Minibinder design against a bacterial murein L,D-transpeptidase

The binder covers a surface of murein L,D-transpeptidase made mostly of loops, where aromatic and other nonpolar side chains lie among charged ones, with a helix at one edge. The binder has 73 residues in three helices. Every structure and binding outcome described here is a computational prediction, not a measurement.

Target sequence: MFSLGYHYRYYLYRTSPTLDEVKSGTLLSLKAEIAAKGFTWGSPVFLRLFKEEKELEIWLQDSEKSRYRLYDSFDICKYSGKLGPKRREGDRQAPEGFYYVPQDMLHPNSKFHLALNLGYPNDYDAAHGYSGSFLMIHGKCVSTGCYAMTDEVIEKVYLLAESALQQGQEAVPVHIFPFRLEEDKLKAHKNYKWYAFWNDLREGYAYFEQHRIPPQIVVEDKKYRIKDAQRGI

Starting binder: QPKTREELLMDLYEAIMEAIHRIDKENGNDDGFGDDAASGDTEDLLELMAKVKHMSDDELREMIAYLDEELRQ

The predicted pose of the binder on its target:
Amino acid sequence: MFSLGYHYRYYLYRTSPTLDEVKSGTLLSLKAEIAAKGFTWGSPVFLRLFKEEKELEIWLQDSEKSRYRLYDSFDICKYSGKLGPKRREGDRQAPEGFYYVPQDMLHPNSKFHLALNLGYPNDYDAAHGYSGSFLMIHGKCVSTGCYAMTDEVIEKVYLLAESALQQGQEAVPVHIFPFRLEEDKLKAHKNYKWYAFWNDLREGYAYFEQHRIPPQIVVEDKKYRIKDAQRGI
Amino acid sequence: QPKTREELLMDLYEAIMEAIHRIDKENGNDDGFGDDAASGDTEDLLELMAKVKHMSDDELREMIAYLDEELRQ
Repeated sequence: MFSLGYHYRYYLYRTSPTLDEVKSGTLLSLKAEIAAKGFTWGSPVFLRLFKEEKELEIWLQDSEKSRYRLYDSFDICKYSGKLGPKRREGDRQAPEGFYYVPQDMLHPNSKFHLALNLGYPNDYDAAHGYSGSFLMIHGKCVSTGCYAMTDEVIEKVYLLAESALQQGQEAVPVHIFPFRLEEDKLKAHKNYKWYAFWNDLREGYAYFEQHRIPPQIVVEDKKYRIKDAQRGI
Repeated sequence: QPKTREELLMDLYEAIMEAIHRIDKENGNDDGFGDDAASGDTEDLLELMAKVKHMSDDELREMIAYLDEELRQ
């Protein structure tokens, strides 16, 4: 059987508040912050993560228009692996790509406080034969293939996502990039073996940069494609 | 109320991930960025991760209980 060592610091992993305690301590102040920034509580949520920048962005839909506006941006405390996609169960690699989190993939009782399950593998990952399970965005600051945000940051993400899903958002889009896919950044990485993969992500990145509406991503012929944007207006 | 299979799967995956983090931290290997080398202490846990979806609910419960007890130390 496995040896786990006896120097494990038990308190670090076992002291997070329950979801009910989070709501009692945090929900009113978060609602006030959201209102002060001109958002409506329960607005649709869009998340973007960038590995190289170590950043998670939270975007909320503007109540007057379809367009999204940045609520805030937070440091990723830790993720595992290198730039590039996750390909295999147990490779300790955090995924890249376009994911969607419906309400039943929110987990209030994670060992890592609160968690959003990304739904890895998506259709792209599956078409390439990639494998993995329970790849999440969660609290704490430890990772074996997930994105750890700290307890405070995941509480904001979770509460905003939960409210949006309860108020009718079908799934929270979560887009995960190696870095901001601007032309100069991408060219600087042209000798990486993932360059073709990152160009396949680029269209979805650029669509949101231009329109401030999350693109509807589909997978065709093992490549990401934007479904007709005219339908999404 | 009894846990569903999906809940048992998540519990075991998370217990395995927590165990790996603990070993990595004890070995000074808790960086998580740009390092995919596993120590010999974690290879069995990574192999277990690949088997989780094939375990029965009773096997899941037993392994969760085992790992949770190990993590309490």

1. The first variant carries K25E and L67F. Binder Lys25, in helix 1, grazes target Tyr13, while Leu67, in helix 3, has no lasting target contact. The pair is predicted to improve binding and is carried forward. Glu25 rests against target Tyr8, and Phe67 stays off the interface. Removing a positive charge near target Arg9 may help, though neither mutation is tested alone.

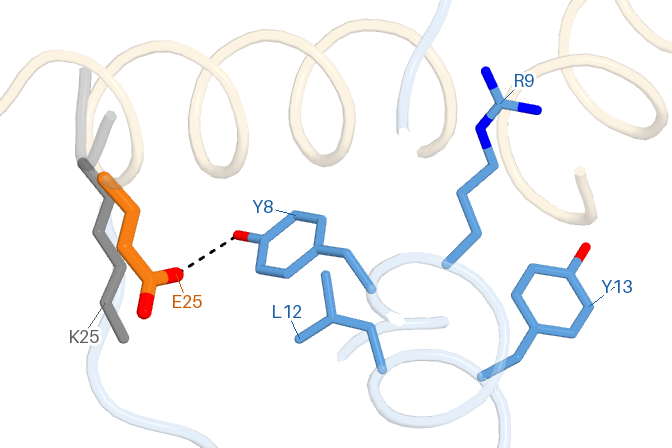
K25E beside target Tyr8, Arg9, Leu12 and Tyr13, with the old side chain gray, the new one orange and target residues blue. Only one of the repeated predictions is pictured each time, with dashes for its possible hydrogen bonds; the text goes by what most predictions agree on, which may be fewer bonds.

2. Next come L9R, H21A and A50V. In helix 1, Leu9 touches target Phe134, and His21 meets target Phe112, Val142, Ser143 and the Thr144 backbone. Ala50, in helix 2, brushes target Glu89. Bearing these substitutions, the binder is expected to bind more strongly, and all three are kept. Binder Arg9 still touches Phe134, Val50 packs against Glu89, and Ala21 retains Val142 while its backbone hydrogen-bonds to target Tyr8. The binder shifts, and its Glu25 gains a salt bridge with target Arg9. The smaller residue at 21 may permit this repositioning, but the credit cannot be divided.

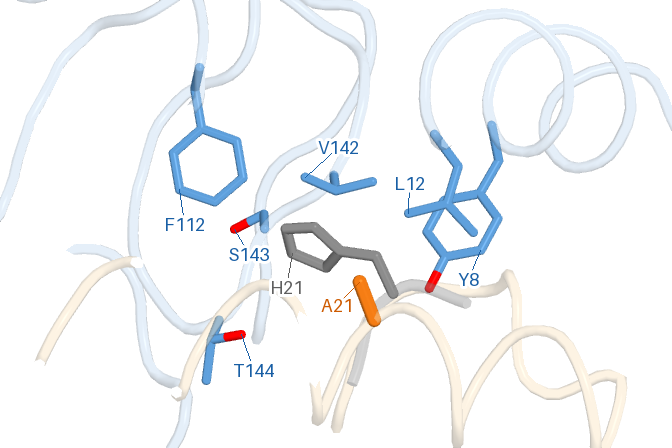
H21A among target Tyr8, Phe112, Val142 and Thr144.

3. M17R replaces a helix 1 methionine lying against target Phe112, and G40A replaces a helix 2 glycine off the interface. The modeled complex suggests tighter binding than in the best design so far, so both are kept. Arg17 retains Phe112 and hydrogen-bonds to the backbone of target Ser133 and Phe134. Binder Glu25 and Thr42 gain hydrogen bonds to target Tyr13 and Arg92, respectively. Arginine plausibly suits this site by combining a nonpolar stem with a polar tip, while Ala40 may steady its helix.

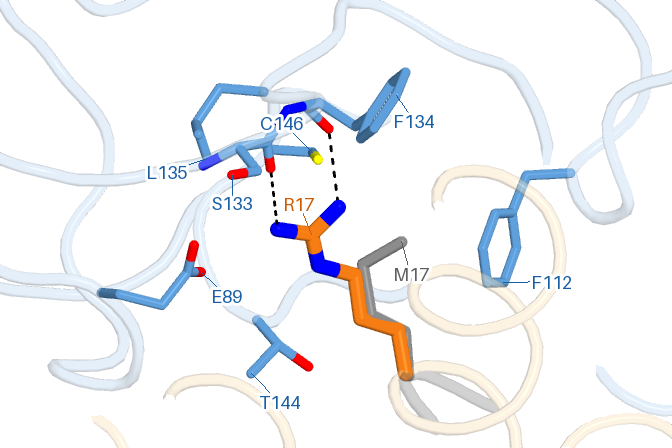
M17R with target Phe112, Ser133 and Phe134.

4. This variant combines M10Q, Y13H and N29E. In helix 1, Met10 nestles among target His107, Ser110, Phe134 and Met136, while binder Tyr13 hydrogen-bonds to target Glu89 and Ser133 and touches Phe134. Loop residue Asn29 has no stable partner. The mutations are predicted to weaken binding greatly. Gln10 hydrogen-bonds to His107 but leaves Ser110, His13 loses the Ser133 hydrogen bond, and Glu29 grazes target Lys78. Placing a polar amide in a largely nonpolar site is a likely cost.

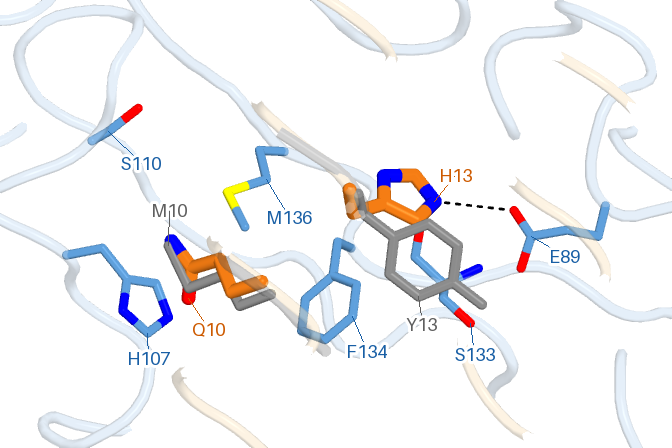
M10Q and Y13H with target Glu89, His107, Ser133 and Phe134.

5. E14K and D24Q remove two helix 1 acids. Glu14 hydrogen-bonds to target Ser110 and the Lys111 backbone, and Asp24 forms a salt bridge with target Arg92. With these substitutions, the binder is predicted to bind far less strongly. It cannot be placed reliably on the target. Lysine near Lys111 may be repelled, and glutamine cannot supply the charge that pairs with Arg92.

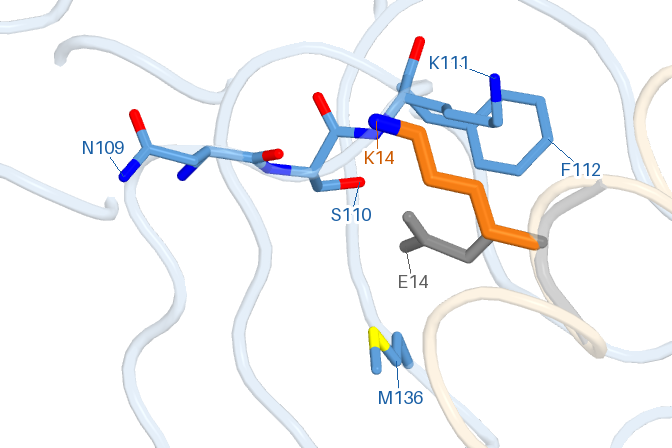
E14K laid onto the earlier design's pose, near target Ser110, Lys111 and Phe112.

6. Y13H and N29E now accompany M49Q. Binder Tyr13 bonds to target Glu89 and Ser133, Asn29 has no partner, and Met49, in helix 2, skims Glu89. The model suggests that this set loosens binding. In a shifted pose, His13 touches target Ser133 and Phe134 but makes neither hydrogen bond, and Gln49 makes only glancing contacts. The lost bonds, the loss of methionine's nonpolar bulk, or both could be responsible.

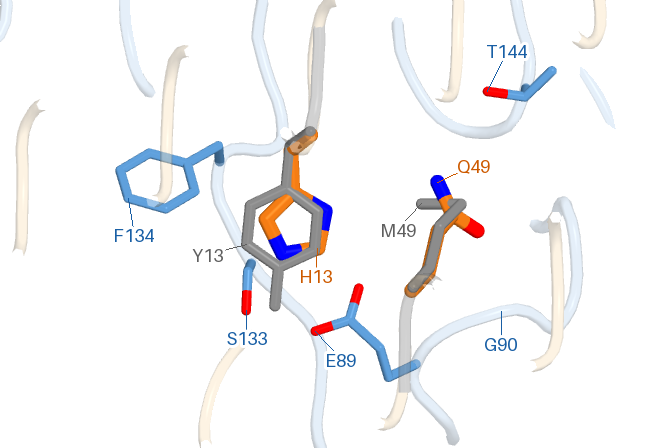
Y13H and M49Q with target Glu89, Gly90, Ser133 and Phe134.

7. P2E alters a loop proline off the interface, and A15D a helix 1 alanine that just reaches target Lys111. Together they sharply weaken predicted binding. Asp15 gains a salt bridge with Lys111, but the binder moves, losing the hydrogen bonds from Ala21 and Glu25 to target Tyr8 and Tyr13. The new pairing may draw it away from the target helix.

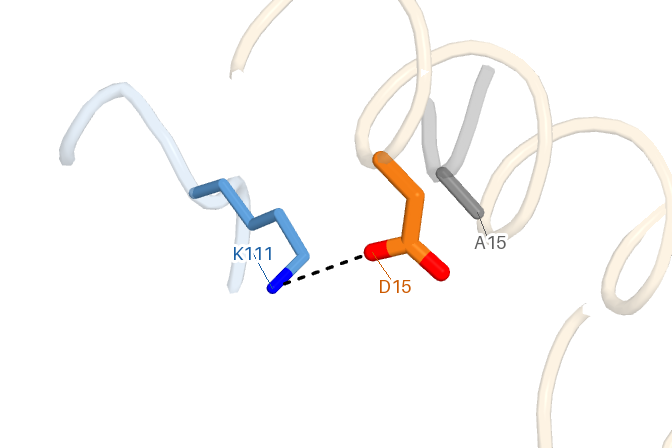
A15D beside target Lys111.

8. M10Q is paired with A15D, changing the methionine against target Phe134 and Met136 and the alanine near target Lys111. Bearing both, the binder is expected to bind much less strongly. Gln10 bonds to target His107, Asp15 pairs with Lys111, and Arg17 trades target Phe112 for Glu89 and Thr144. Binder Ala21 loses target Tyr8 and Val142. The added polar contacts apparently do not repay the disturbed fit.

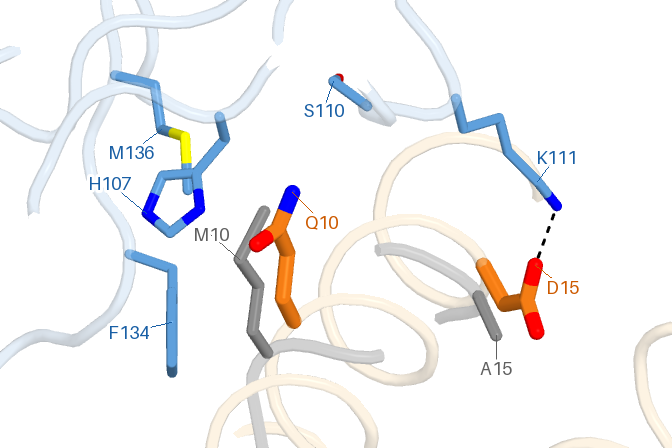
M10Q and A15D with target His107, Lys111, Phe134 and Met136.

9. Here M10Q comes with M63A. Met10 sits between target His107, Ser110, Phe134 and Met136, whereas Met63, in helix 3, has no persistent target contact. The modeled complex suggests much looser binding. Gln10 again bonds to His107, and the shifted binder loses the Arg17 contact with target Phe112. Glutamine is the recurring suspect, although Ala63 could also affect the binder's fold.

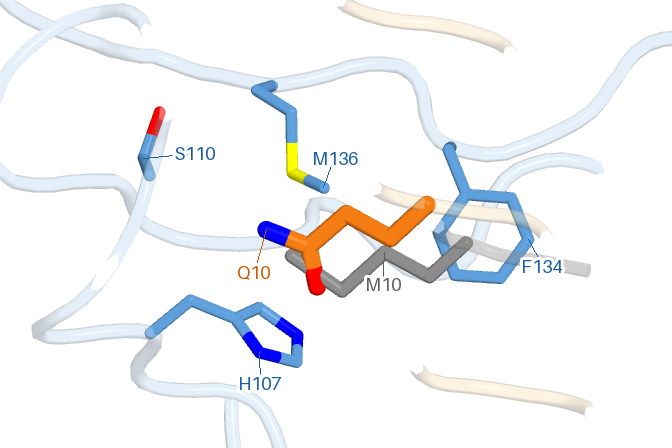
M10Q among target His107, Ser110, Phe134 and Met136.

10. D24M, D35R and D36N replace the partner of target Arg92 and two loop aspartates without regular target contacts. These mutations are computed to weaken binding greatly. No dependable pose emerges, so new contacts are unknown. Losing the salt bridge and adding net positive charge near a basic surface may both hurt.

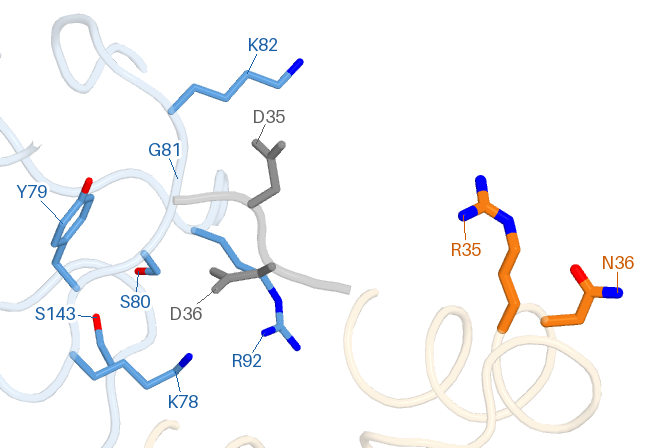
D35R and D36N laid onto the earlier design's pose, near target Lys78, Lys82 and Arg92.

11. Y13H and M49Q are tried as a pair, replacing the tyrosine bonded to target Glu89 and Ser133 and the methionine at the edge of Glu89. This binder is predicted to bind less strongly. His13 again lacks both hydrogen bonds, and Gln49 only brushes the target. The resemblance to variant 6 implies that N29E matters little there.

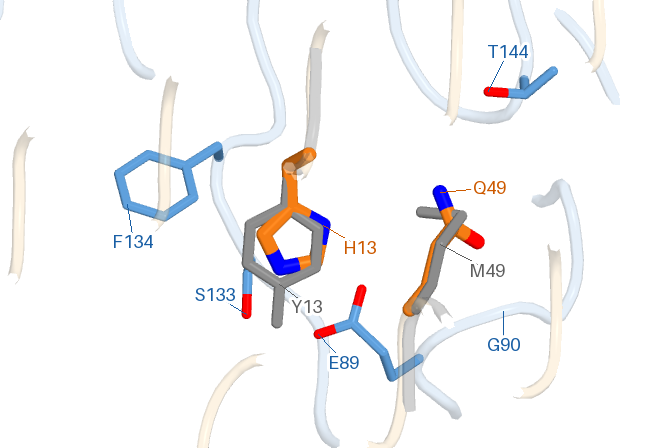
Y13H and M49Q near target Glu89, Ser133, Phe134 and Thr144.

12. This variant carries M10L, F33N and G34I. Met10 occupies the site by target Phe134. In the binder's loop, Phe33 lies against target Leu4, Lys54, Lys78 and Tyr79, while Gly34 has no steady partner. The model suggests essentially unchanged binding, and the mutations are not kept. Leu10 retains target His107, Phe134 and Met136, Asn33 disengages, and Ile34 meets target Arg92. Leucine seems an adequate nonpolar substitute, and Ile34 may offset the lost ring.

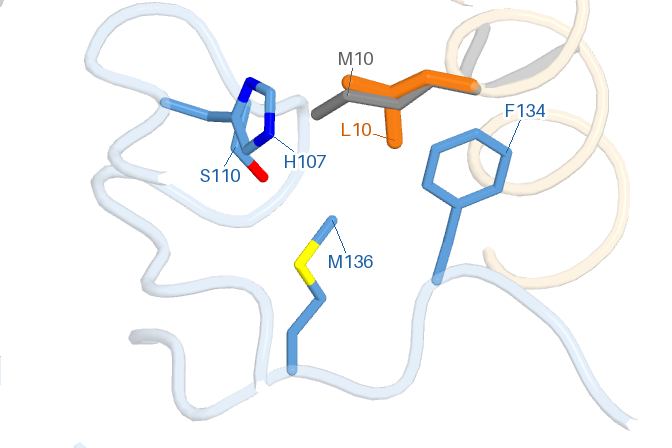
M10L with target His107, Ser110, Phe134 and Met136.

13. Y13R and A21Y change the tyrosine bonded to target Glu89 and Ser133 and the alanine against target Tyr8 and Val142. They are predicted to weaken binding severely. The binder's placement is uncertain. A large ring at 21 may crowd the target, and arginine may not reproduce tyrosine's fit at 13.

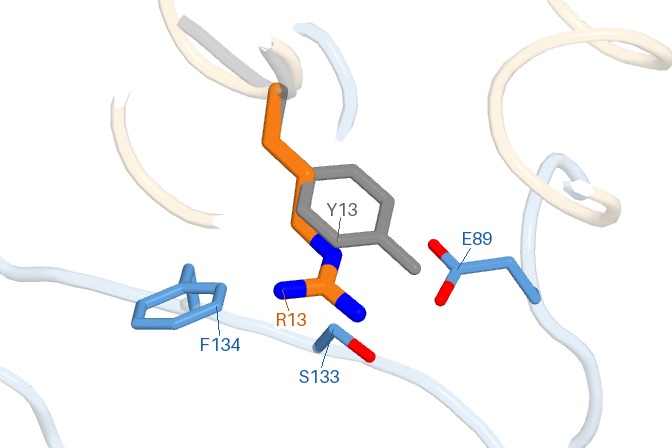
Y13R laid onto the earlier design's pose, beside target Glu89, Ser133 and Phe134.

14. M10Q and Y13H together replace two helix 1 residues that touch target Phe134. So substituted, the binder is expected to bind far less strongly. Gln10 and His13 bond to target His107 and Glu89, respectively, but the pose shifts and Arg17 loses its bond to the target Ser133 backbone. This echoes variant 4 without N29E, again suggesting a cost of polarity at 10.

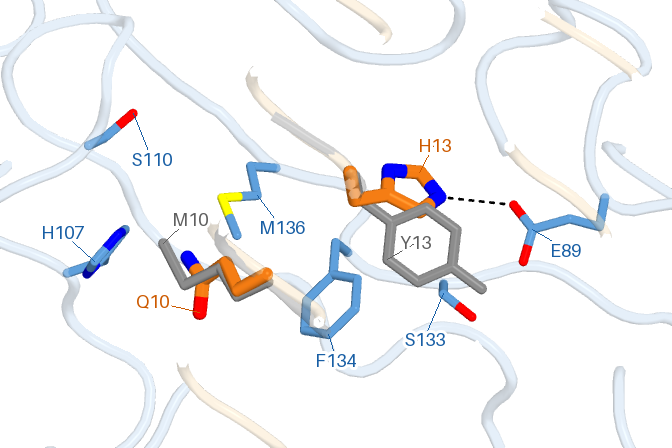
M10Q and Y13H near target Glu89, His107, Phe134 and Met136.

15. E14K is combined with E25D. Glu14 holds target Ser110 and Lys111, while Glu25 lies along target Tyr8, Arg9, Leu12 and Tyr13. Modeling suggests much looser binding than in the best design so far. No trustworthy pose is found. Charge reversal at 14, shared with variant 5, is a likely cause, though the shorter Asp25 may also lose reach.

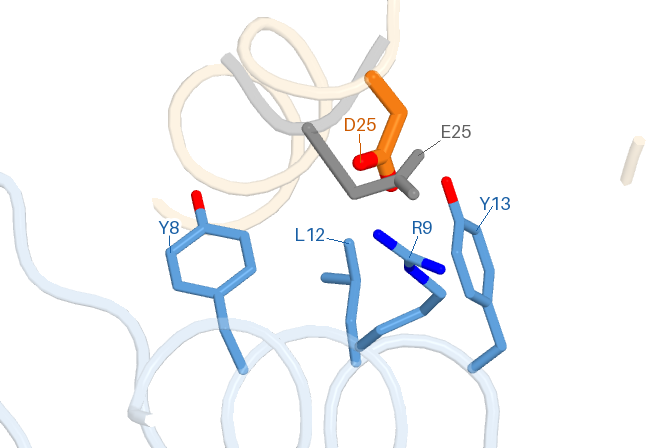
E25D laid onto the earlier design's pose, by target Tyr8, Arg9, Leu12 and Tyr13.

16. Y13H comes with I20V. Binder Tyr13 bonds to target Glu89 and Ser133, and Ile20, also in helix 1, rests on target Thr144. The pair has no appreciable effect on predicted binding and is not kept. His13 touches target Ser133 and Phe134 without hydrogen bonds, and Val20 grazes target Arg92 and Thr144. Histidine can thus be tolerated, which points to M49Q, alone or with Y13H, in variants 6 and 11. The faint contacts at 49 do not explain why.

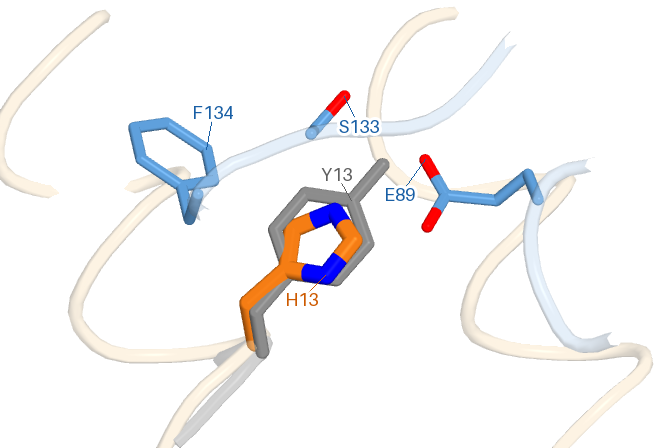
Y13H with target Glu89, Ser133 and Phe134.

The best design overall is variant 3, carrying L9R, M17R, H21A, K25E, G40A, A50V and L67F. It has a confidently modeled interface and is predicted to bind far better than the starting binder.

Final binder: QPKTREELRMDLYEAIREAIARIDEENGNDDGFGDDAASADTEDLLELMVKVKHMSDDELREMIAYFDEELRQ

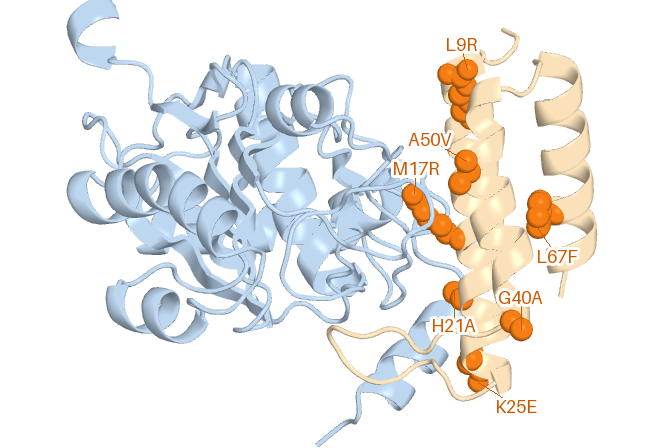
The final complex, with the target pale blue, the binder pale orange and side chains that differ from the start as orange spheres.

The predictions favor an interface carried by binder helix 1: nonpolar methionine or leucine at 10, an aromatic ring at 13, glutamate at 14 for target Ser110 and Lys111, and aspartate at 24 for target Arg92. They also favor arginine at 17 to reach the target backbone, a small residue at 21, and glutamate at 25 against the target helix, with Val50 adding packing from helix 2. They disfavor variants with glutamine at 10 or 49, lysine at 14, aspartate at 15, no acid at 24, or Arg13 together with Tyr21. Because the mutations come in groups, these preferences remain inferences. An extra salt bridge or hydrogen bond appears to be worth little if it disturbs the existing fit.